# Substitutions in an antibody Fv against a Streptomyces carrier domain

The surface covered by the antibody Fv spanned several helices and connecting loops of a carrier domain-containing protein from Streptomyces. It combined exposed backbone, charged side chains and a hydrophobic patch.

Target sequence: MAEVRDQIRSFIIKEILKGGSEDDLADDLNLRESGVLNSLATMQLVTFIEDEFGIDVALHDPRLHFTTVTHLTQYVKDRQAQPDER

Starting Fv: VH: QVQLLESGGKLVKPGGSLRLSCAASGFTFSRYSMIWIRQAPGKGLEWISYISVVRNQTIYADSLMGRFTISRDNAKNSLYLQMNSLRTEDTAVYYCARAPNGLDPETGELKYDGHWGQGTLVTVSS VL: DIVMTQSPLSLPVTPGEPASISCRSSQSLLLFKFMTLLEWYLQKPGQSPQLLIYLEDIRASGVPDRFSGSGSGTDFTLKISRVEAEDAGVYYCMQSLEDPRTFGGGTKVEIK

In silico complex, binder last:
């Protein structure tokens, strides 16, 4: 099931890239170094992840997971399997 | 092996123009954002320009005052820096560098490794 | 632009001894609560710079574990637990929070 991946990709393409081709966003592309995420866009993406999936991103050192769509997707899936205890 | 080879550095008079090239090999050039960094003799590093892999977005350091243009040709695996209206303070070694892009397919880890060329010397002098 | 200030300018070190290099930014490099966008580079004599540390404290591929980074938003430290002769060179911090990215002025580590 790729629902999480597709939701993350859809948000980036529609809201950060303001439309465009699915080919602009490879899943293994480094989001910051590729030019997809500046600091503002990173804040928007974090807010989307927290709101859409009910995750507090700061609770689990996410630095290596906010790098590619692949890593971010796996991070969200892992958090869904072990929900925050707040 | 990843290799980046800058060329085109030479002596130029103030007000002149010069185009630097960076030939890339050993990786899929079109999947990486590229950067120019310069180092004046005896001085520190200055990040000066960037071109993204996504939509070829370009960024320039303010110190360039709009005089330089970064570009790339993915068919030729080449990065360029067009330098116009050169000044003595542009005298430097110019490096091209590759930004990291992706993850190791076997381990799943982010492959964060910087690769820089050897540099090419631009001298701007009367 | 974010100004990066390094100290000391020069650091003579006896092989086998620890070394500590400081970097200070003119504003916080913390993005959200978890990403500090600070890198460290080493330029060995006669070579181009190489990446040592990114995200404040994560070692780049192939960097020995004697190198470690730490910091607190605006104040950052690179430590070398036991300096080796090959560690000689100029160390630079760099912020990657905003463009243009900016380097510190460098710290020259000399082996005595």
């Amino acid at each position: 099931m790729a629902e999480v991946r597709d939701q993350i990709r859809s948000f980036i393409i529609k809201e950060i890239l303001k439309g465009g081709s699915e080919d602009d966003l490879a899943d293994d592309l480094n989001l910051r170094e590729s030019g997809v995420l500046n600091s503002l866009a990173t804040m928007q993406l974090v807010t989307f992840i927290e709101d859409e999936f009910g995750i507090d991103v700061a609770l689990h050192d996410p630095r290596l997971h906010f790098t590619t769509v692949t890593h971010l997707t796996q991070y969200v899936k892992d958090r869904q399997a072990q929900p925050d205890e707040r | 092996q990843v290799q980046l080879l800058e060329s085109g550095g030479k002596l130029v008079k103030p007000g002149g123009s010069l185009r630097l090239s960076c030939a890339a090999s050993g990786f899929t050039f079109s999947r990486y954002s590229m950067i120019w960094i310069r180092q004046a003799p005896g001085k520190g590093l200055e990040w000066i320009s960037y071109i993204s892999v996504v939509r070829n977005q370009t960024i320039y350091a303010d110190s360039l005052m709009g005089r330089f243009t970064i570009s790339r040709d993915n068919a030729k695996n080449s990065l360029y820096l067009q330098m116009n209206s050169l000044r003595t303070e542009d005298t430097a070694v110019y490096y091209c560098a590759r930004a990291p892009n992706g993850l190791d397919p076997e381990t799943g880890e982010l492959k964060y490794d910087g690769h820089w060329g050897q540099g090419t010397l631009v001298t701007v002098s009367s | 632009d974010i100004v990066m200030t390094q100290s000391p300018l020069s650091l003579p070190v006896t092989p086998g001894e620890p070394a500590s290099i400081s970097c200070r930014s003119s504003q916080s490099l913390l993005l959200f609560k978890f990403m500090t966008l600070l890198e460290w580079y080493l330029q060995k004599p006669g070579q181009s710079p190489q990446l040592l540390i990114y995200l404040e404290d994560i070692r780049a591929s192939g960097v020995p574990d004697r190198f470690s980074g730490s910091g607190s938003g605006t104040d950052f430290t690179l430590k070398i637990s036991r300096v080796e002769a090959e560690d000689a060179g100029v160390y630079y911090c760099m912020q990657s929070l905003e463009d243009p990215r900016t380097f510190g002025g460098g710290t020259k580590v000399e082996i005595k």

All structures and effects described here were predicted by computation, and none was tested experimentally. Numbering is sequential along each chain rather than by an antibody scheme. Binder residues carry the prefix VH or VL, and unprefixed residues belong to the target.

At the start, VH S33, VH Y50 and VL R101 converged on E33, while CDR-H2 lay along S34 to V36. CDR-L1 covered the hydrophobic patch around M43 and V46, and CDR-L2 met R63 and L64.

## Round 1: VL L37Q

VL L37Q was predicted to be neutral. The leucine had only grazed R32, whereas glutamine formed a hydrogen bond to it, but VL L31 lost its packing against M43. The gain and loss may have cancelled, and the starting design remained the running best.

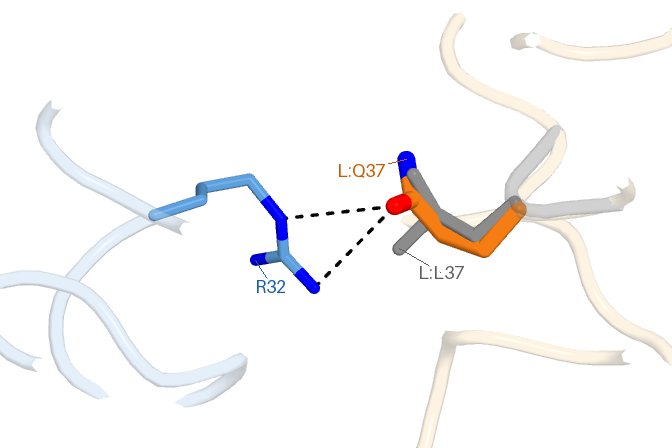
VL L37Q beside R32, with the old side chain in gray, the new one in orange and the target in blue. Here and below, any dashes link polar atoms that lie close in one sampled model; only those that persist from model to model count as bonds in the text.

## Round 2: VH S33G/G108S

Predicted affinity decreased with VH S33G/G108S, and the pair was discarded. VH S33 had hydrogen-bonded to the E33 backbone, and VH G108 had lightly touched H71. The variant could not be placed reliably, so loss of the VH S33 hydroxyl was only one possible cause.

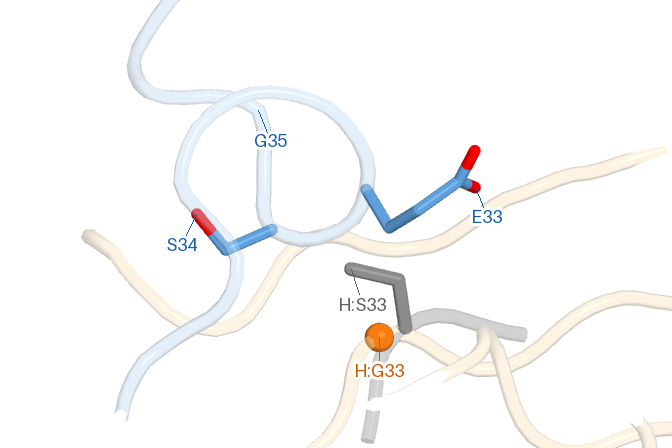
VH S33G with target residues E33, S34 and G35.

## Round 3: VH S52V and VL F32L

Together, VH S52V and VL F32L were predicted to be tolerated, without displacing the running best. Valine packed against S34 and G35, which serine had scarcely reached, while leucine kept M43 and V46 but released T42. With VH R55 also losing its packing on L17, contacts appeared to be redistributed without net benefit.

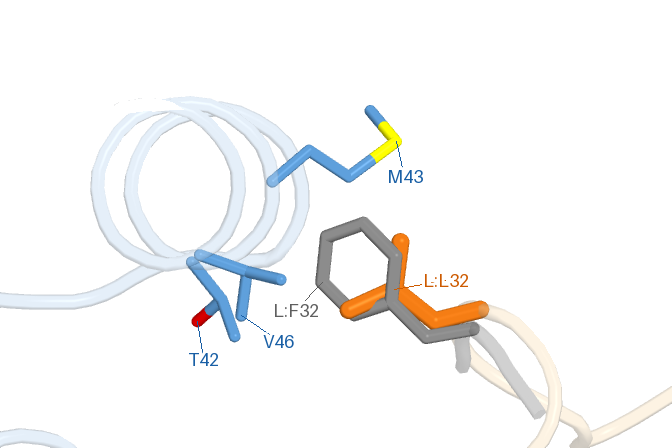
VL F32L with target residues T42, M43 and V46.

## Round 4: VH S52F

VH S52F increased predicted affinity and was carried forward. Phenylalanine turned the marginal contact with S34 and G35 into packing, plausibly because glycine leaves the backbone open to a broad ring. Meanwhile, VH Y50 exchanged its hydrogen bond to the G35 backbone for one to the E33 side chain, and VL S96 lost its bond to R32. Both shifts had also occurred in round 3, suggesting that the benefit came from the ring itself.

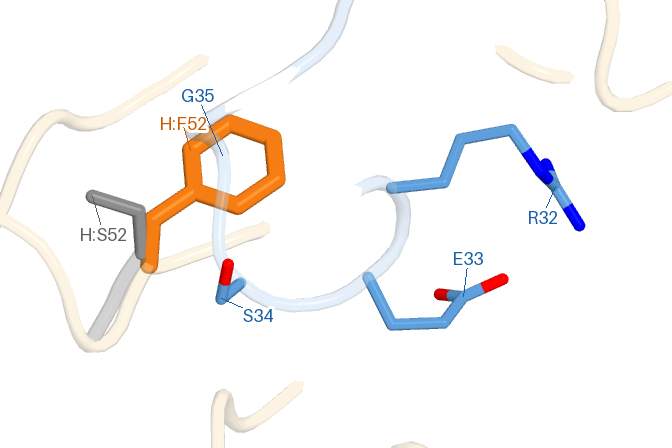
VH S52F beside the target segment from R32 to G35.

## Round 5: VH F52L/R55K

The predicted effect of VH F52L/R55K was negative, and neither substitution was kept. Leucine still covered S34 and G35, but lysine merely brushed L17, where arginine had bonded to the L17 and G19 backbone and paired with D24. Lysine lacks arginine's planar array of hydrogen-bond donors, which could explain the decline, although removal of the ring may have contributed.

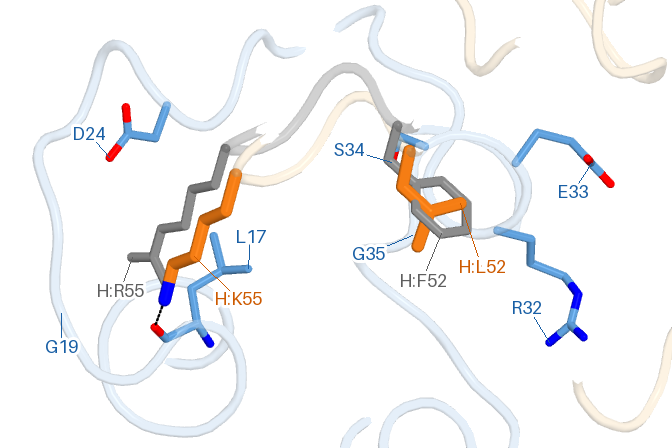
VH F52L/R55K with target residues L17, G19, D24 and R32 to G35.

## Round 6: VH R55I/N101F/Y112S and VL F34D

Combining VH R55I/N101F/Y112S with VL F34D was predicted to be severely damaging, and the running best stood. No dependable pose emerged. The substitutions removed the polar groups through which VH R55 engaged L17, G19 and D24 and VH N101 engaged N30, and shortened VH Y112 near N30. They also put a charge where VL F34 had rested on V46, V57, P62 and R63. Their individual costs could not be separated.

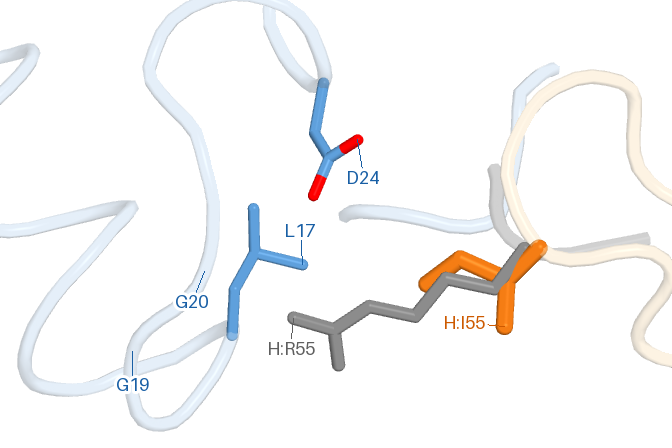
VH R55I, laid onto the earlier design's pose, with L17, G19, G20 and D24.

## Round 7: VL F32V

VL F32V left predicted affinity essentially unchanged and was not adopted in this round. Valine preserved packing on M43 and V46 and added T42, while VL F34 gained F66. As with leucine in round 3, a smaller hydrophobic side chain seemed sufficient here.

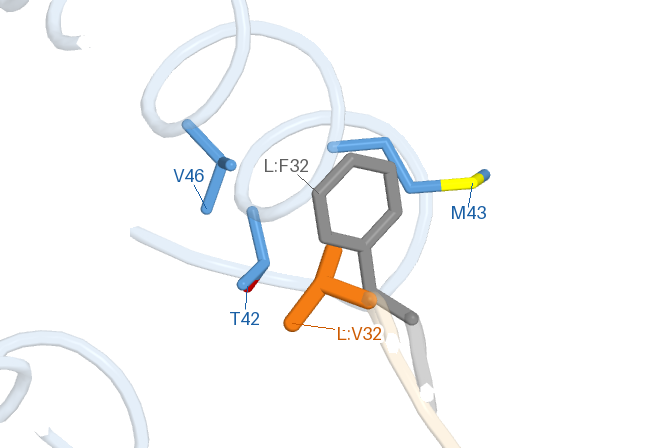
VL F32V with target residues T42, M43 and V46.

## Round 8: VL F32V/L37F/L55F/S96I

VL F32V/L37F/L55F/S96I was superior by the score and became the running best. VL V32 retained M43 and V46. Two glancing contacts with R32 gave way to packing by VL F37 and a backbone hydrogen bond from VL I96, and VL F55 added packing to its backbone bond with R63. Aromatic rings suit the flat guanidinium group and long stem of arginine, which offered a plausible explanation. Since VL F32V alone had been neutral, the gain probably involved the other substitutions, though none was isolated.

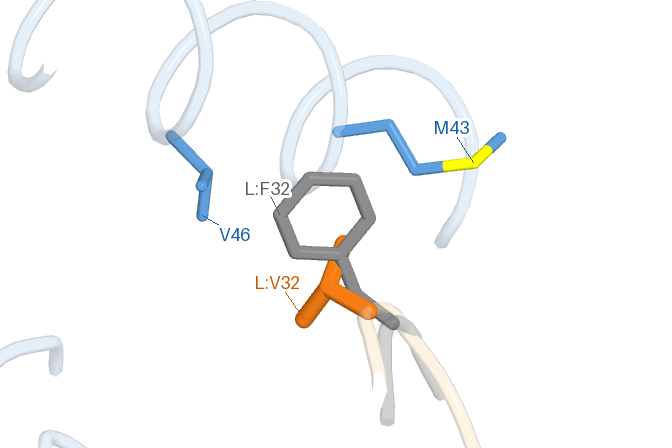
VL F32V with target residues M43 and V46.

## Round 9: VH R31N/F52V and VL L31T/F55Q

Predicted affinity fell sharply with VH R31N/F52V and VL L31T/F55Q, which were rejected. The replaced residues had supplied a salt bridge to D28 (VH R31) and packing on S34 and G35 (VH F52), on S39, T42 and M43 (VL L31), and on R63 (VL F55). Several sites may have weakened at once, but the variant's placement was too uncertain to show this.

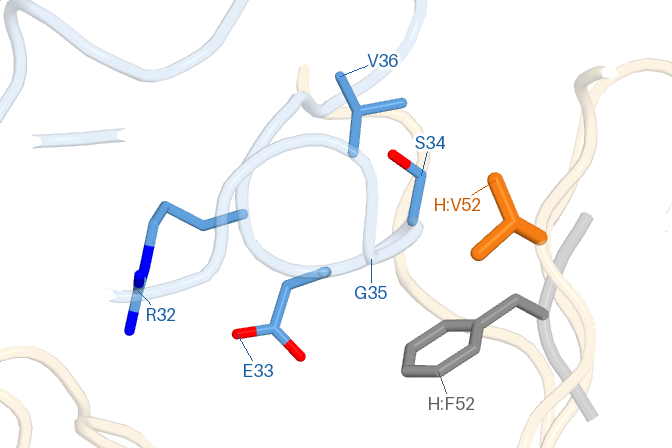
VH F52V beside the target segment from R32 to V36.

## Round 10: VH P105E/G114H

VH P105E/G114H was predicted to be beneficial, and both substitutions entered the running best. Neither position contacted the target consistently before or after, so direct contacts did not explain the result. Elsewhere in CDR-H3, VH P100 gained packing on E33, and VH N101 engaged L29 and the N30 backbone, hinting at an altered loop conformation. The salt bridge from VH R55 to D24 and the packing of VH L110 on H71 were lost.

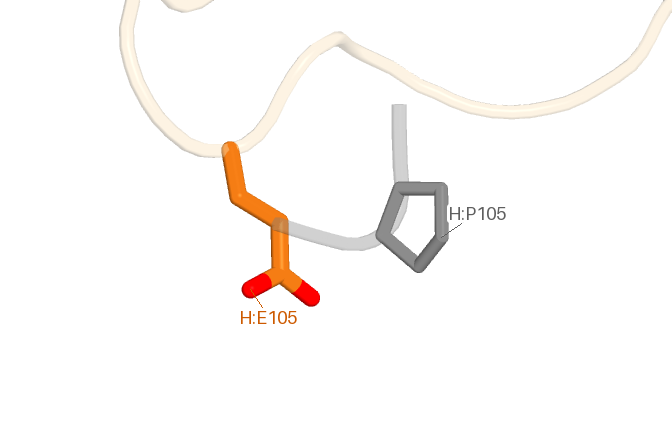
VH P105E, with the old binder laid onto the new pose and no target residue near enough to draw.

## Round 11: VH V54I

The predicted effect of VH V54I was neutral, so valine stayed. Isoleucine reproduced the backbone-to-backbone hydrogen bond with S34 and the packing on S34 and V36. Its extra carbon found no new partner, and VH R55 ceased to pack against L17.

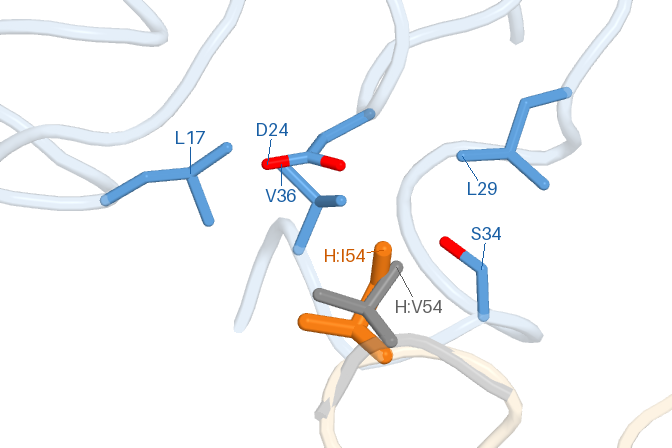
VH V54I with target residues L17, D24, L29, S34 and V36.

## Round 12: VH R55Y and VL L31S/F34H/F55P

VH R55Y with VL L31S/F34H/F55P was predicted to be strongly deleterious and was set aside. Tyrosine kept the bond to G19 and leaned on D24, but lost L17. VL S31 and VL P55 made no lasting target contact, and VL H34 only skimmed L59 instead of covering V46, V57, A58 and P62. This widespread loss of packing probably outweighed a new salt bridge between VL K33 and E50.

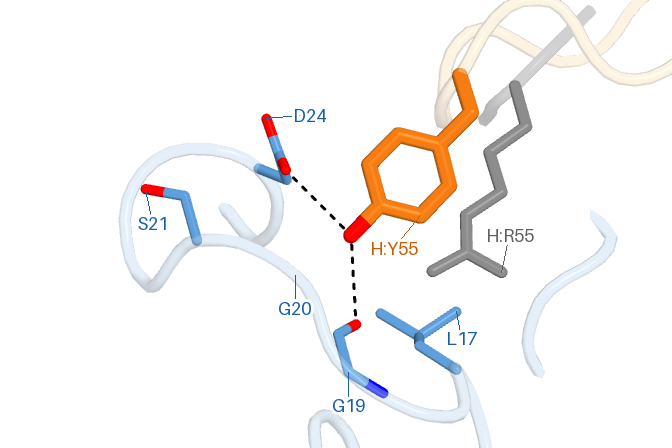
VH R55Y with target residues L17, G19, G20, S21 and D24.

## Round 13: VH L103N

VH L103N was predicted to be tolerated, leaving the running best unchanged. Leucine had lain against D28, T68, T70 and H71, whereas asparagine kept D28 and hydrogen-bonded to T68. On this polar patch, that bond and renewed contact between VH L110 and H71 may have offset the lost packing.

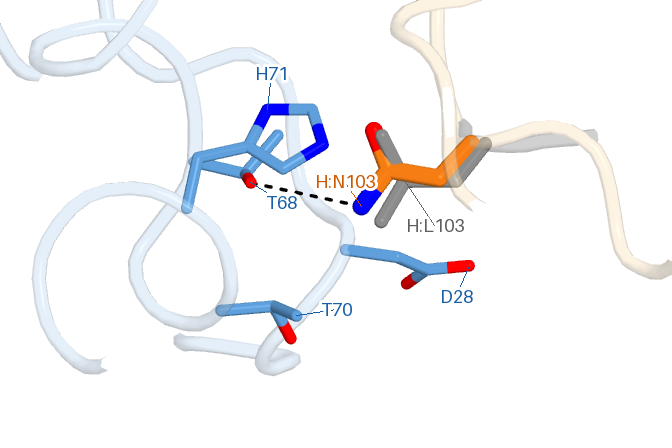
VH L103N with target residues D28, T68, T70 and H71.

## Round 14: VH G108L and VL I58E/L97Q/R101W

The variant bearing VH G108L and VL I58E/L97Q/R101W was inferior by the score and was dropped. Backbone hydrogen bonds survived from VH L108 to H71 and from VL Q97 to R32 and S39. However, VL W101 could not maintain the salt bridge to E33, VL E58 kept L64 but lost R63, and CDR-L1 packing thinned. The missing charge pair was a likely contributor, though not tested alone.

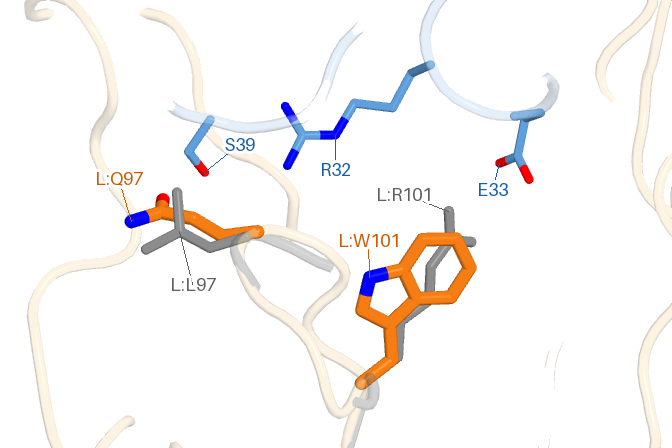
VL L97Q/R101W with target residues R32, E33 and S39.

## Round 15: VH Y50H

Predicted affinity barely moved with VH Y50H, and tyrosine was retained. Histidine made only slight contact with E33, whose backbone and side chain had both hydrogen-bonded to the tyrosine. The contacts did not explain why this loss cost so little.

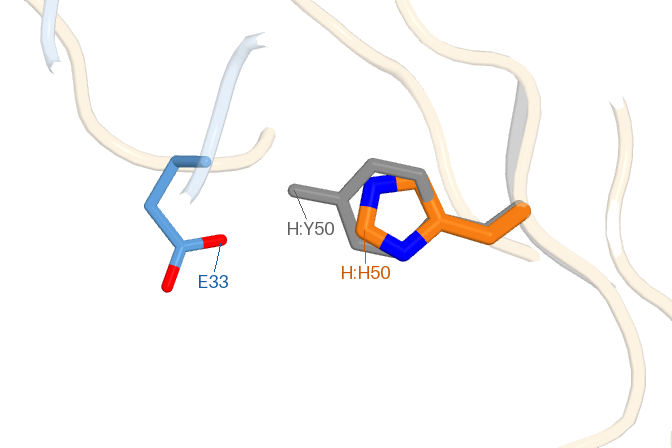
VH Y50H beside target residue E33.

## The design with VH S52F/P105E/G114H and VL F32V/L37F/L55F/S96I

The overall best design combined the substitutions of rounds 4, 8 and 10. It was far superior to the start by the score, and its interface was predicted with confidence.

Final Fv: VH: QVQLLESGGKLVKPGGSLRLSCAASGFTFSRYSMIWIRQAPGKGLEWISYIFVVRNQTIYADSLMGRFTISRDNAKNSLYLQMNSLRTEDTAVYYCARAPNGLDEETGELKYDHHWGQGTLVTVSS VL: DIVMTQSPLSLPVTPGEPASISCRSSQSLLLVKFMTFLEWYLQKPGQSPQLLIYFEDIRASGVPDRFSGSGSGTDFTLKISRVEAEDAGVYYCMQILEDPRTFGGGTKVEIK

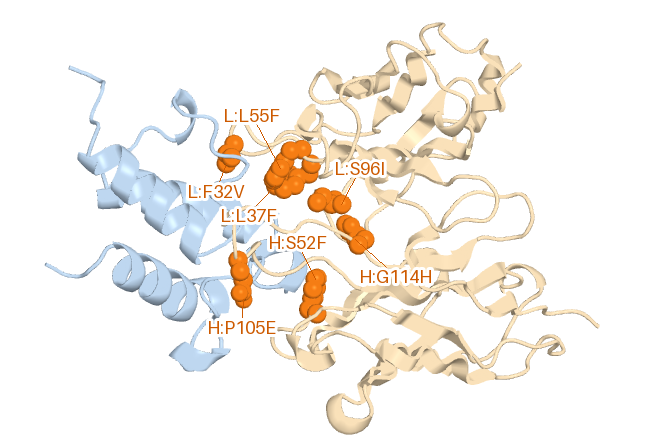
The final complex, with the target in pale blue, the binder in pale orange and side chains that differ from the start as orange spheres.

## What the predictions favored

In VH, the predictions favored phenylalanine at position 52 over E33 to G35, valine or isoleucine at 54 beside V36, and arginine at 55 against the L17 and G19 backbone. VH E105 and VH H114 were favored as a pair, apparently acting indirectly. In VL, the preferred arrangement placed hydrophobic residues at 31, 32 and 34 on the patch around M43 and V46, aromatic rings at 37 and 55 against R32 and R63, and arginine at 101 opposite E33. Most of these preferences were inferred from grouped substitutions.

VH positions 50 and 103 accepted the polar replacements tried, and VL position 32 did not need a ring. The predictions argued against combinations that removed the polar contacts of VH S33, VH R55 or VL R101, and most strongly against those that included polar or charged replacements for VL L31 or VL F34.